# Substitutions in a nanobody designed against IscA

The target was the Fe-S cluster assembly iron-binding protein IscA from Bacillales.

Target sequence: MIITNEAELLLKEFLDAHGLEGIRLTVEAGDHGPQFSITFDEPQEFDVIQKIRGIRVAVDAQLTDTDLLVLDAEEGPGGRGIVLRS

Starting nanobody, numbered sequentially along the chain: QVQLQESGGGLVQAGGSLRLSCAASGYTVSEAYHAWYRQAPGKEREFVAAISRSGSTNYADSVKGRFTISRDNAKNTVYLQMNSLKPEDTAVYYCAAFVQENGRLWLYWGQGTQVTVSS

Co-folded model of the target and the binder:
Amino acid sequence: MIITNEAELLLKEFLDAHGLEGIRLTVEAGDHGPQFSITFDEPQEFDVIQKIRGIRVAVDAQLTDTDLLVLDAEEGPGGRGIVLRS
Amino acid sequence: QVQLQESGGGLVQAGGSLRLSCAASGYTVSEAYHAWYRQAPGKEREFVAAISRSGSTNYADSVKGRFTISRDNAKNTVYLQMNSLKPEDTAVYYCAAFVQENGRLWLYWGQGTQVTVSS
């Protein structure tokens, strides 16, 4: 997984303000089948813990093929957002 | 369409209590991360409280022990119970939500509700 400069800045500001240490990467049901998802949930017991650009990333142990994912920041309909690109 | 609507603000004397409500539509509150922020005149918007999807809570030091964030999934609503209010709690209070949509985590804001604490 790659975290862009924009995503790093947004995440560090948000995580510091909220007293959070990181994000969790999971798979959720989507319109076209399973898709990757980001949450602010605490790590689960068997998550694989990575530290990327100073951000703790907890990866569900069942996930594979996460190396090509890019975590980016984007302006959306309600303001700033965090997006996953592959 | 995701929308957040705050209510319950008003004028209250110091030491008093208020409960703010944030009614959500377009998503299920139990599936999102929620926070309350506030902004006093001439200051930057600051974090107040948050509730995770699992129900874990976190608070700014200035409100810890006085404010309680909660949610009612049946009413699709997030609350901020504010007790022992002080004049320095005077601000516009905003509800915020991080909502998942097709691999994206979008930040949404409500319009804000005014809280004024008099001495």
């Amino acid at each position: 997984m790659i975290i862009t400069n924009e995503a790093e800045l947004l995440l560090k500001e948000f995580l510091d303000a909220h007293g959070l240490e990181g994000i969790r990467l999971t798979v959720e049901a989507g319109d076209h089948g399973p898709q990757f998802s980001i949450t602010f949930d605490e790590p689960q017991e068997f998550d694989v813990i990575q530290k990327i650009r100073g951000i703790r990333v907890a990866v569900d142990a069942q996930l594979t093929d996460t190396d090509l994912l890019v975590l980016d920041a984007e302006e959306g309909p309600g303001g700033r957002g965090i997006v996953l690109r592959s | 369409q995701v929308q957040l609507q705050e209510s319950g603000g008003g004028l209250v004397q110091a030491g008093g209590s208020l409960r703010l409500s944030c009614a959500a539509s377009g998503y299920t509150v139990s599936e999102a991360y929620h926070a309350w922020y506030r902004q006093a005149p001439g200051k930057e918007r600051e974090f107040v409280a948050a509730i995770s999807r699992s129900g874990s809570t976190n608070y700014a030091d200035s409100v810890k022990g006085r404010f309680t964030i909660s949610r009612d999934n049946a009413k699709n609503t997030v609350y901020l119970q504010m007790n022992s209010l002080k004049p320095e709690d005077t601000a516009v209070y905003y509800c915020a939500a991080f909502v998942q949509e097709n691999g994206r985590l979008w930040l949404y804001w409500g319009q804000g509700t005014q809280v004024t604490v008099s001495s």

All structures and binding effects described here were computed and would need experimental confirmation.

## 1. Leu105 to Ile

Binder Leu105, in CDR3, lay against target Phe40 and shared a backbone hydrogen bond with target Ile82. The Ile variant was expected to bind far more weakly than the starting design, which remained the working design. No reliable complex was obtained. Ile branches next to the backbone, and that shape may have fitted the site poorly.

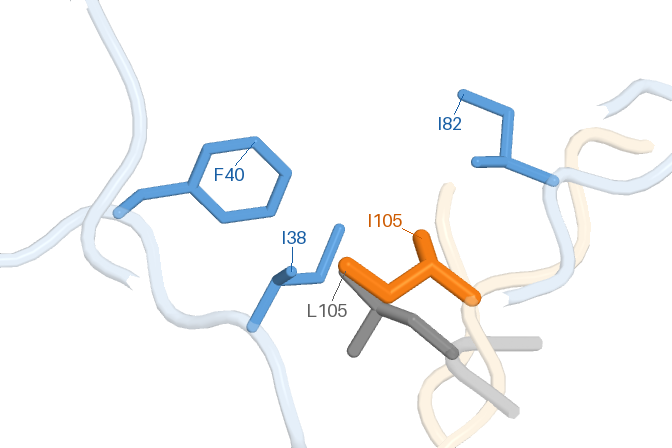
Leu105 to Ile near target Ile38, Phe40 and Ile82, with the old side chain gray, the new one orange and target residues blue. In every panel, a dashed line is a polar contact in that particular model; the text goes by what most predictions agree on, which may be fewer bonds.

## 2. Tyr33 to Leu

Binder Tyr33, in CDR1, touched target Phe14, His18, Leu20 and Phe40 and hydrogen-bonded to His18. Relative to the working design, Leu gave a roughly equivalent predicted binder and was not adopted. It touched the same four residues without the hydrogen bond. Binder Tyr37 and Phe47 lost contact with target His18, but new contacts from binder Ala50, Asn58 and Phe98 may have compensated.

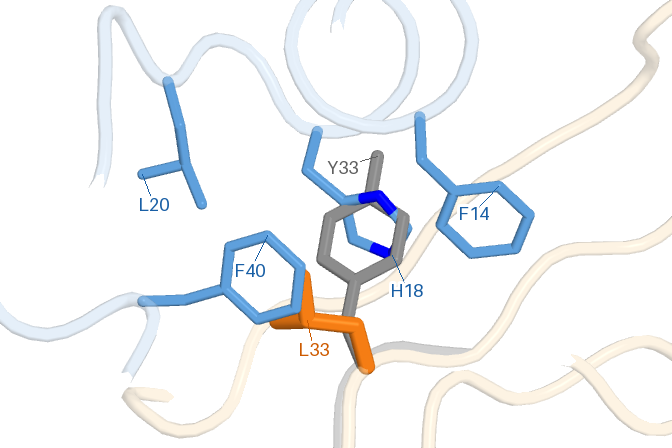
Tyr33 to Leu near target Phe14, His18, Leu20 and Phe40, with the old binder overlaid on the new pose.

## 3. Asn102 to Ser

Binder Asn102, in CDR3, only grazed target Asp31 and Gln35. Ser was a predicted improvement and entered the working design. It kept just a marginal contact with target Gln35, so the contacts did not explain the gain.

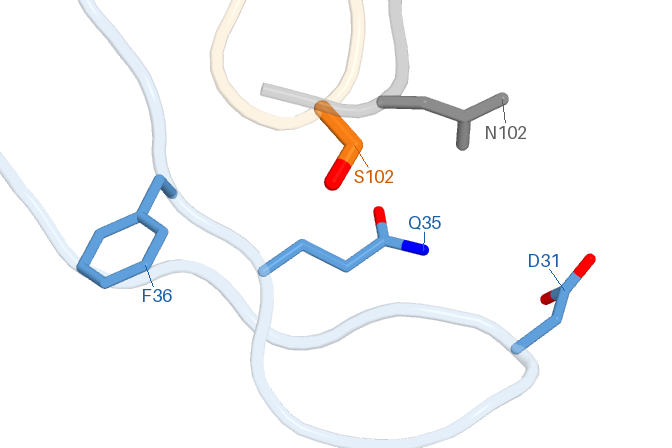
Asn102 to Ser near target Asp31, Gln35 and Phe36.

## 4. Tyr33 to Leu and Arg53 to Lys

Binder Tyr33 contacted target His18, Leu20 and Phe40, while CDR2 Arg53 rested on target Thr39 and Asp41, forming a salt bridge with the latter. The variant was expected to bind more weakly than the working design and was set aside. Lys kept the salt bridge but not the packing, and target His18 lost its hydrogen bonds to binder positions 33 and 37. Leu alone had been neutral, which pointed toward Lys, although that earlier design lacked Ser102.

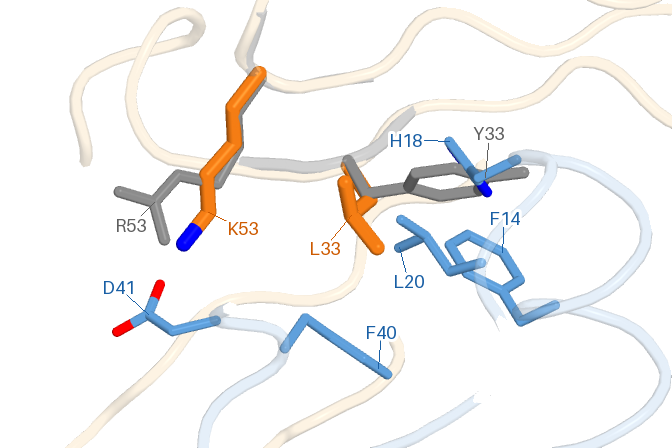
Tyr33 to Leu and Arg53 to Lys near target His18, Phe40 and Asp41, with the old binder overlaid on the new pose.

## 5. Glu101 to Val

Binder Glu101, in CDR3, had no consistent contact with the target. Val made the nanobody a poorer predicted binder than the working design and was not kept. It made no stable contact either, but the salt bridge from binder Arg53 to target Asp41 disappeared, suggesting an indirect effect.

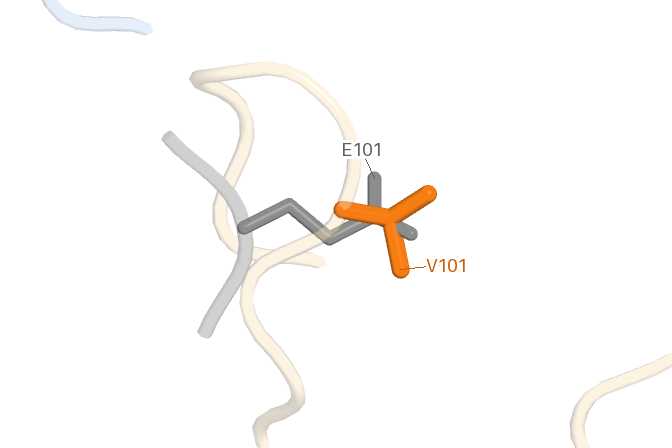
Glu101 to Val, with no target residue close enough to be drawn.

## 6. Tyr33 to Asn and Ser102 to Gly

Binder Tyr33 hydrogen-bonded to target His18 and also touched Leu20 and Phe40, while binder Ser102 brushed target Gln35. The pair was a predicted setback and was dropped. Asn reached only target His18, which lost its contacts with binder Tyr37 and Phe47, and Gly stayed near target Gln35. Reduced hydrophobic packing was a plausible cause, though neither substitution was tested alone.

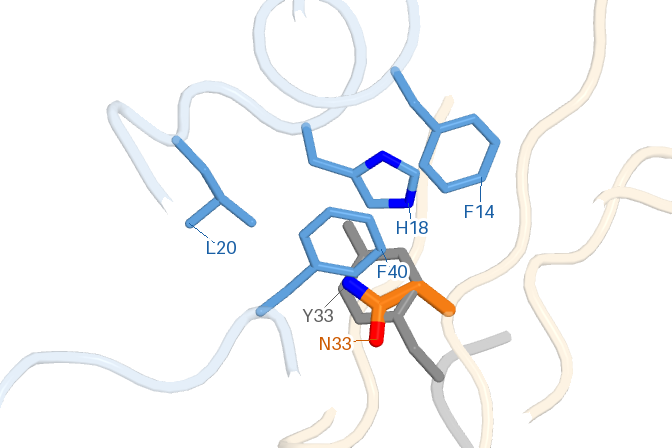
Tyr33 to Asn near target Phe14, His18, Leu20 and Phe40.

## 7. Arg104 to Thr and Leu105 to Met

In CDR3, Arg104 touched target Val83 and lay near the like-charged target Arg85, while Leu105 sat against target Ile38 and Phe40. Weaker binding was expected of this variant than of the working design, which was retained. Both new residues preserved the packing partners, the backbone bond to target Ile82 survived, and the like-charge pairing was gone. The contacts therefore left the decline unexplained.

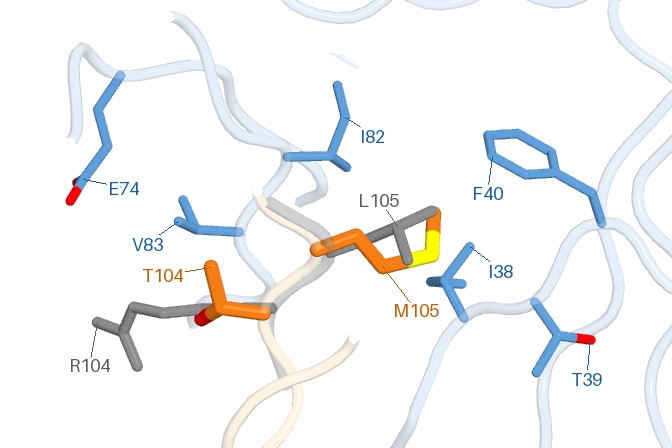
Arg104 to Thr and Leu105 to Met near target Ile38, Phe40, Ile82 and Val83.

## 8. Trp106 to Tyr

Binder Trp106, in CDR3, covered target Glu74, Glu75, Gly76, Gly81 and Val83. Tyr yielded a binder computed to be about equal to the working design, and Trp stayed. Tyr touched target Glu74, Gly76, Pro77 and Gly81 and hydrogen-bonded to Glu74. That bond may have offset the smaller ring and the contacts lost by binder Gln100 and Tyr108.

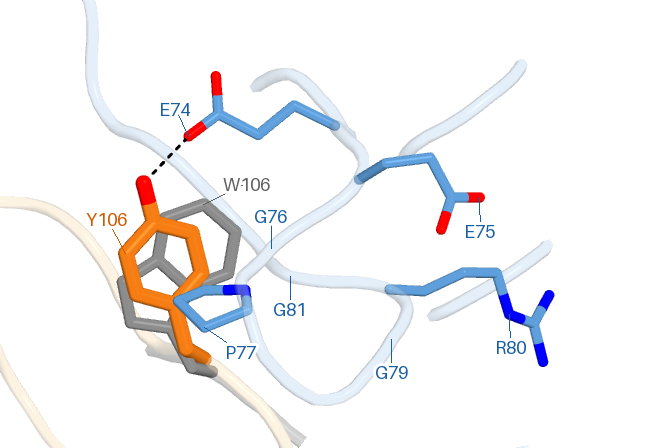
Trp106 to Tyr near target Glu74, Glu75, Gly76, Pro77 and Gly81.

## 9. Asn58 to Gln

Binder Asn58, in CDR2, hydrogen-bonded to the backbone of target His18. Gln was predicted to be a large setback and was rejected. The nanobody could not be placed on the target with confidence. Gln carries the same amide one carbon farther out, so the site probably depended on side-chain length.

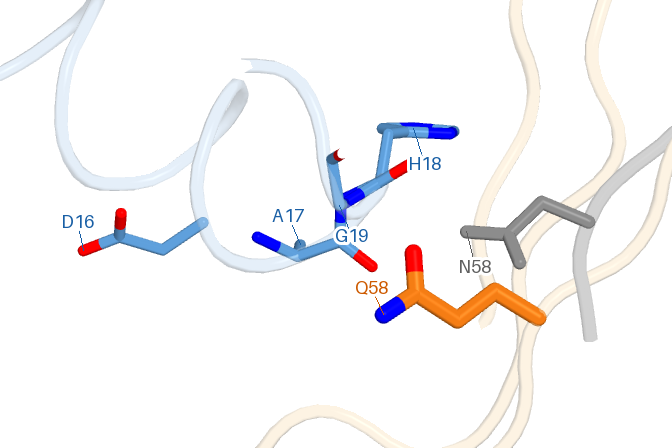
Asn58 to Gln near target Asp16, Ala17, His18 and Gly19.

## 10. Leu105 to Glu

Binder Leu105 occupied the hydrophobic surface of target Ile38 and Phe40. The Glu variant was expected to bind much more weakly than the working design and was discarded. No convincing binding mode emerged, possibly because burying a carboxylate against nonpolar side chains is costly.

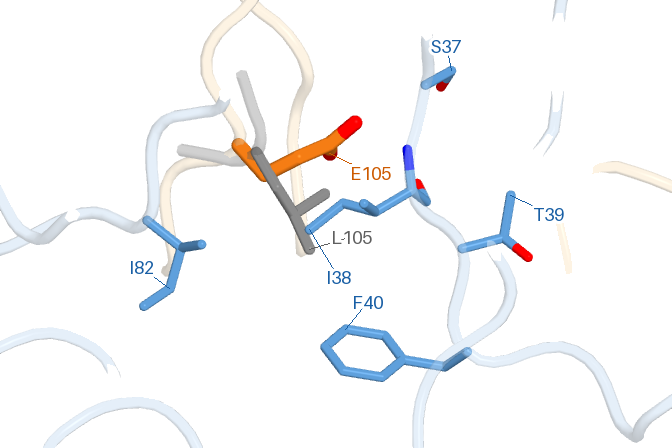
Leu105 to Glu near target Ile38, Phe40 and Ile82.

## 11. Tyr33 to Val

Binder Tyr33 spanned target His18, Leu20 and Phe40. Relative to the working design, Val produced a far poorer predicted binder and was not carried forward. The structure of the complex was uncertain. Short, beta-branched Val may have been unable to cover a patch that Leu could still reach.

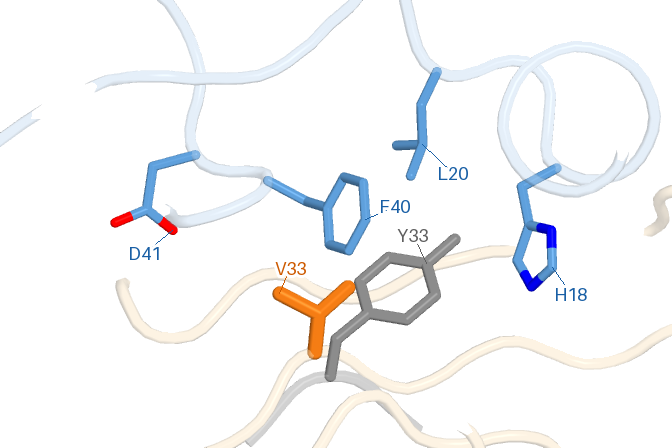
Tyr33 to Val near target His18, Leu20, Phe40 and Asp41.

## 12. Tyr33 to Phe and Ser102 to Gly

Binder Tyr33 supplied both packing and a hydrogen bond at target His18, whereas binder Ser102 scarcely reached target Gln35. The pair was computed to be a major setback, leaving the working design unchanged. There was no dependable pose to inspect. Phe lacks the hydrogen-bonding hydroxyl of Tyr, but this variant alone could not separate the two substitutions.

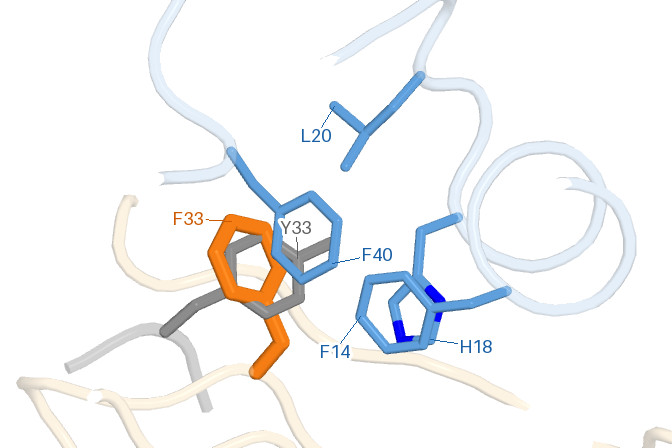
Tyr33 to Phe near target Phe14, His18, Leu20 and Phe40.

## 13. Phe98 to Trp

Binder Phe98, in CDR3, rested against target Phe14 and Phe40. The Trp variant was expected to bind more tightly than the working design and replaced it. Trp kept both contacts and also reached target His18. The broader ring probably filled this aromatic patch better, outweighing a lost hydrogen bond between binder Gln100 and target Ser37.

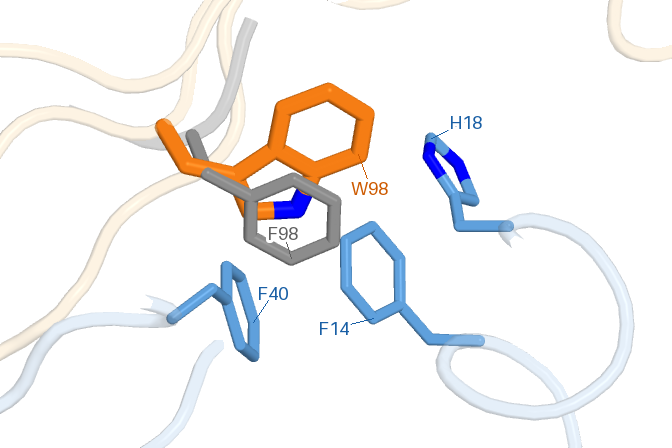
Phe98 to Trp near target Phe14, His18 and Phe40.

## 14. Ser102 to Thr and Leu107 to Phe

In CDR3, Ser102 skimmed target Gln35 and Phe36, and Leu107 shared a backbone hydrogen bond with target Gly78. The substitutions made a much poorer predicted binder than the working design and were dropped. Thr remained peripheral, while Phe reached target Phe14 and its backbone bond moved to target Arg80. Despite gains at binder Trp98 and Gln100, binder Tyr33 lost its bond to target His18, and binder Arg53 and Trp106 each lost a contact. The loop may have shifted unfavorably, though neither substitution was isolated.

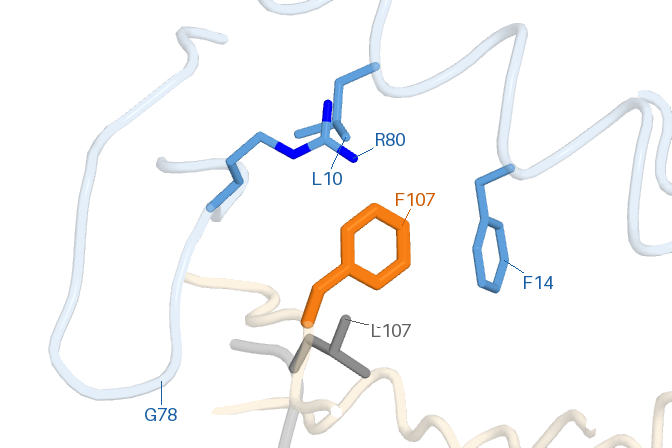
Leu107 to Phe near target Leu10, Phe14, Gly78 and Arg80.

## 15. Gln100 to Ser and Ser102 to Gly

In CDR3, Gln100 touched target Ser37 and hydrogen-bonded to the backbone of target Phe36 and Ile38, while Ser102 grazed target Gln35 and Phe36. The pair was a predicted improvement, and both joined the working design. Ser100 bonded to target Ser37 and the Ile38 backbone, Gly102 stayed marginal, and binder Leu107 gained packing against target Gly78. Smaller residues may have let the loop settle along the target strand, but neither could be credited separately.

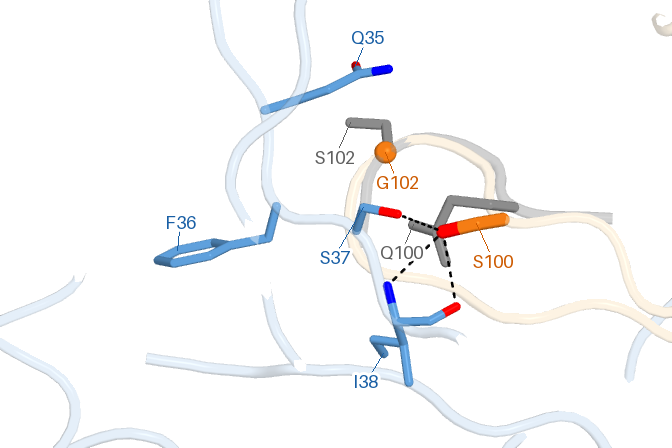
Gln100 to Ser and Ser102 to Gly near target Gln35, Phe36, Ser37 and Ile38.

## 16. Ser100 to Pro

Binder Ser100 hydrogen-bonded to target Ser37 and the Ile38 backbone. The Pro variant was expected to bind about as tightly as the working design, so Ser remained. Pro lost both bonds and leaned on target Thr39. That packing, or a stiffer loop, may have made up the difference.

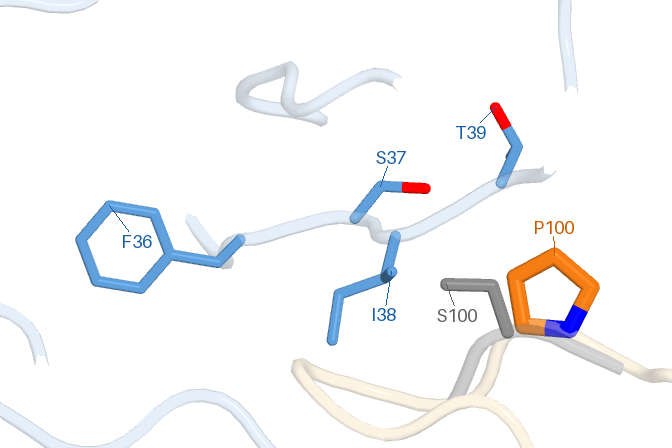
Ser100 to Pro near target Phe36, Ser37, Ile38 and Thr39.

## 17. Tyr33 to Phe

Binder Tyr33 touched target Phe14, His18, Leu20 and Phe40 and hydrogen-bonded to His18. Phe alone made the nanobody a far poorer predicted binder than the working design and was rejected. The ring kept all four partners but lost the bond, and binder Trp98, Trp106 and Leu107 each lost a contact. Leu had lacked the same bond without penalty in an earlier design, so the hydroxyl may have mattered specifically when an aromatic ring occupied this site.

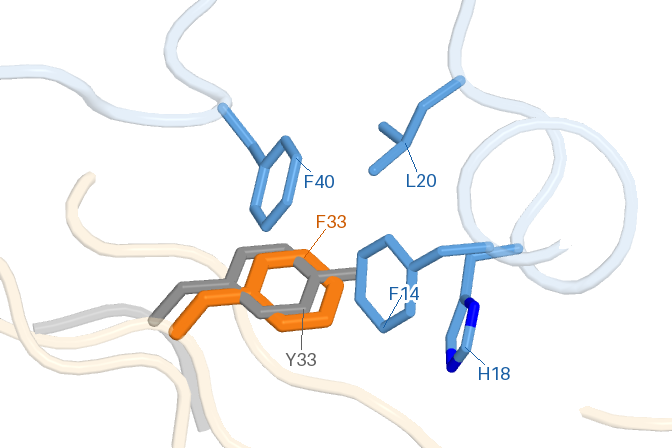
Tyr33 to Phe beside target Phe14, His18, Leu20 and Phe40.

## 18. Leu107 to Tyr and Tyr108 to Phe

In CDR3, Leu107 touched target Gly78 and bonded to its backbone, while Tyr108 lay on target Pro77. The pair was a computed setback and was not adopted. Tyr107 added a hydrogen bond to target Gly78 and a contact with Gly79, and Phe108 stayed on target Pro77. However, binder Trp106 and Trp109 lost packing against target Val83 and Gly78, respectively, which may have outweighed the gains.

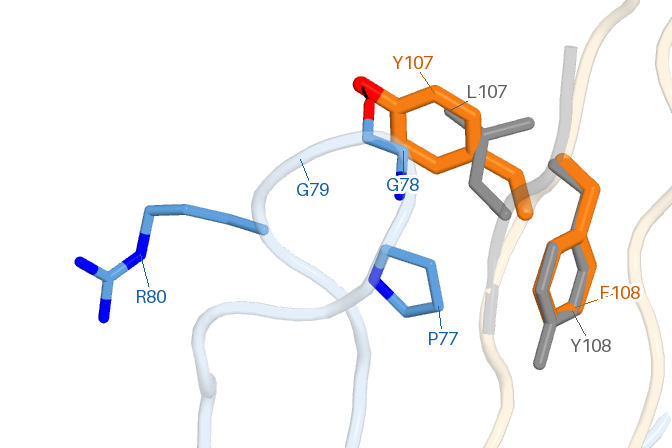
Leu107 to Tyr and Tyr108 to Phe near target Pro77, Gly78, Gly79 and Arg80.

## 19. Tyr108 to Leu

The ring of binder Tyr108 rested on target Pro77. The Leu variant was expected to bind far more weakly than the working design and was set aside. Leu only brushed target Gly78, binder Trp106 lost target Glu75 and Pro77, and binder Trp98 lost target His18. Aromatic rings pack well against proline, and Phe had preserved that contact, suggesting that a ring helped hold this part of the interface.

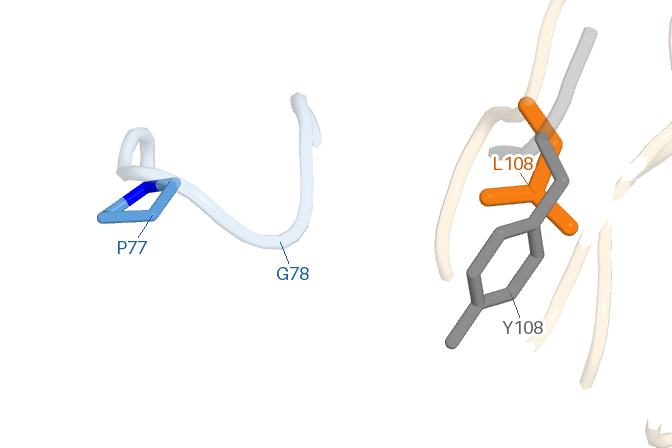
Tyr108 to Leu near target Pro77 and Gly78.

## The resulting design and the target's preferences

The best design was variant 15, which differed from the start by Phe98 to Trp, Gln100 to Ser and Asn102 to Gly. It was predicted to bind far better than the starting nanobody, and its interface was modelled with confidence.

Final sequence: QVQLQESGGGLVQAGGSLRLSCAASGYTVSEAYHAWYRQAPGKEREFVAAISRSGSTNYADSVKGRFTISRDNAKNTVYLQMNSLKPEDTAVYYCAAWVSEGGRLWLYWGQGTQVTVSS

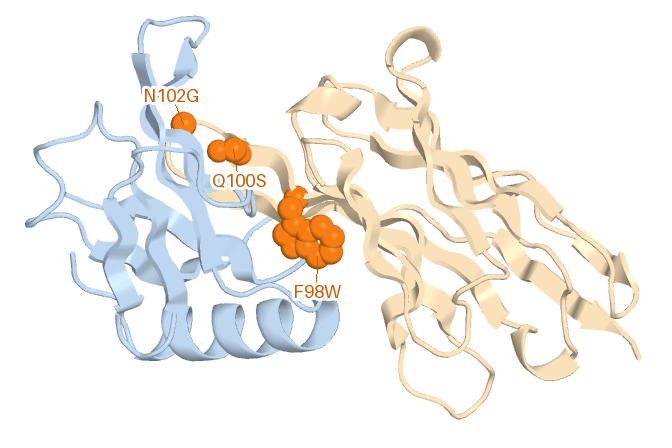
The final complex, with the target pale blue, the binder pale orange and side chains that differ from the start as orange spheres.

The predictions favored broad coverage of target Phe14, His18 and Phe40, with Trp at binder position 98 and Tyr at 33. Target His18 was further enclosed by framework Tyr37 and Phe47 and by the short amide of binder Asn58. Binder Arg53 added salt bridges to target Glu28 and Asp41.

Along CDR3, the favored design made backbone hydrogen bonds to the target through Gly103, Leu105 and Leu107. The predictions preferred Leu at binder position 105, against target Ile38 and Phe40, and aromatic rings around target Pro77: Trp or Tyr at binder 106 and Tyr at 108. They also favored compact residues at binder 100 (Ser or Pro) together with Gly at 102.

The predictions argued against Val or Phe at binder 33, Gln at 58, Val at 101, Ile or Glu at 105 and Leu at 108. Aromatic residues at binder 107 also fared poorly, although they were tested only in pairs. Several of the largest predicted losses came from conservative substitutions, so chemical similarity was a poor guide to what this interface would tolerate.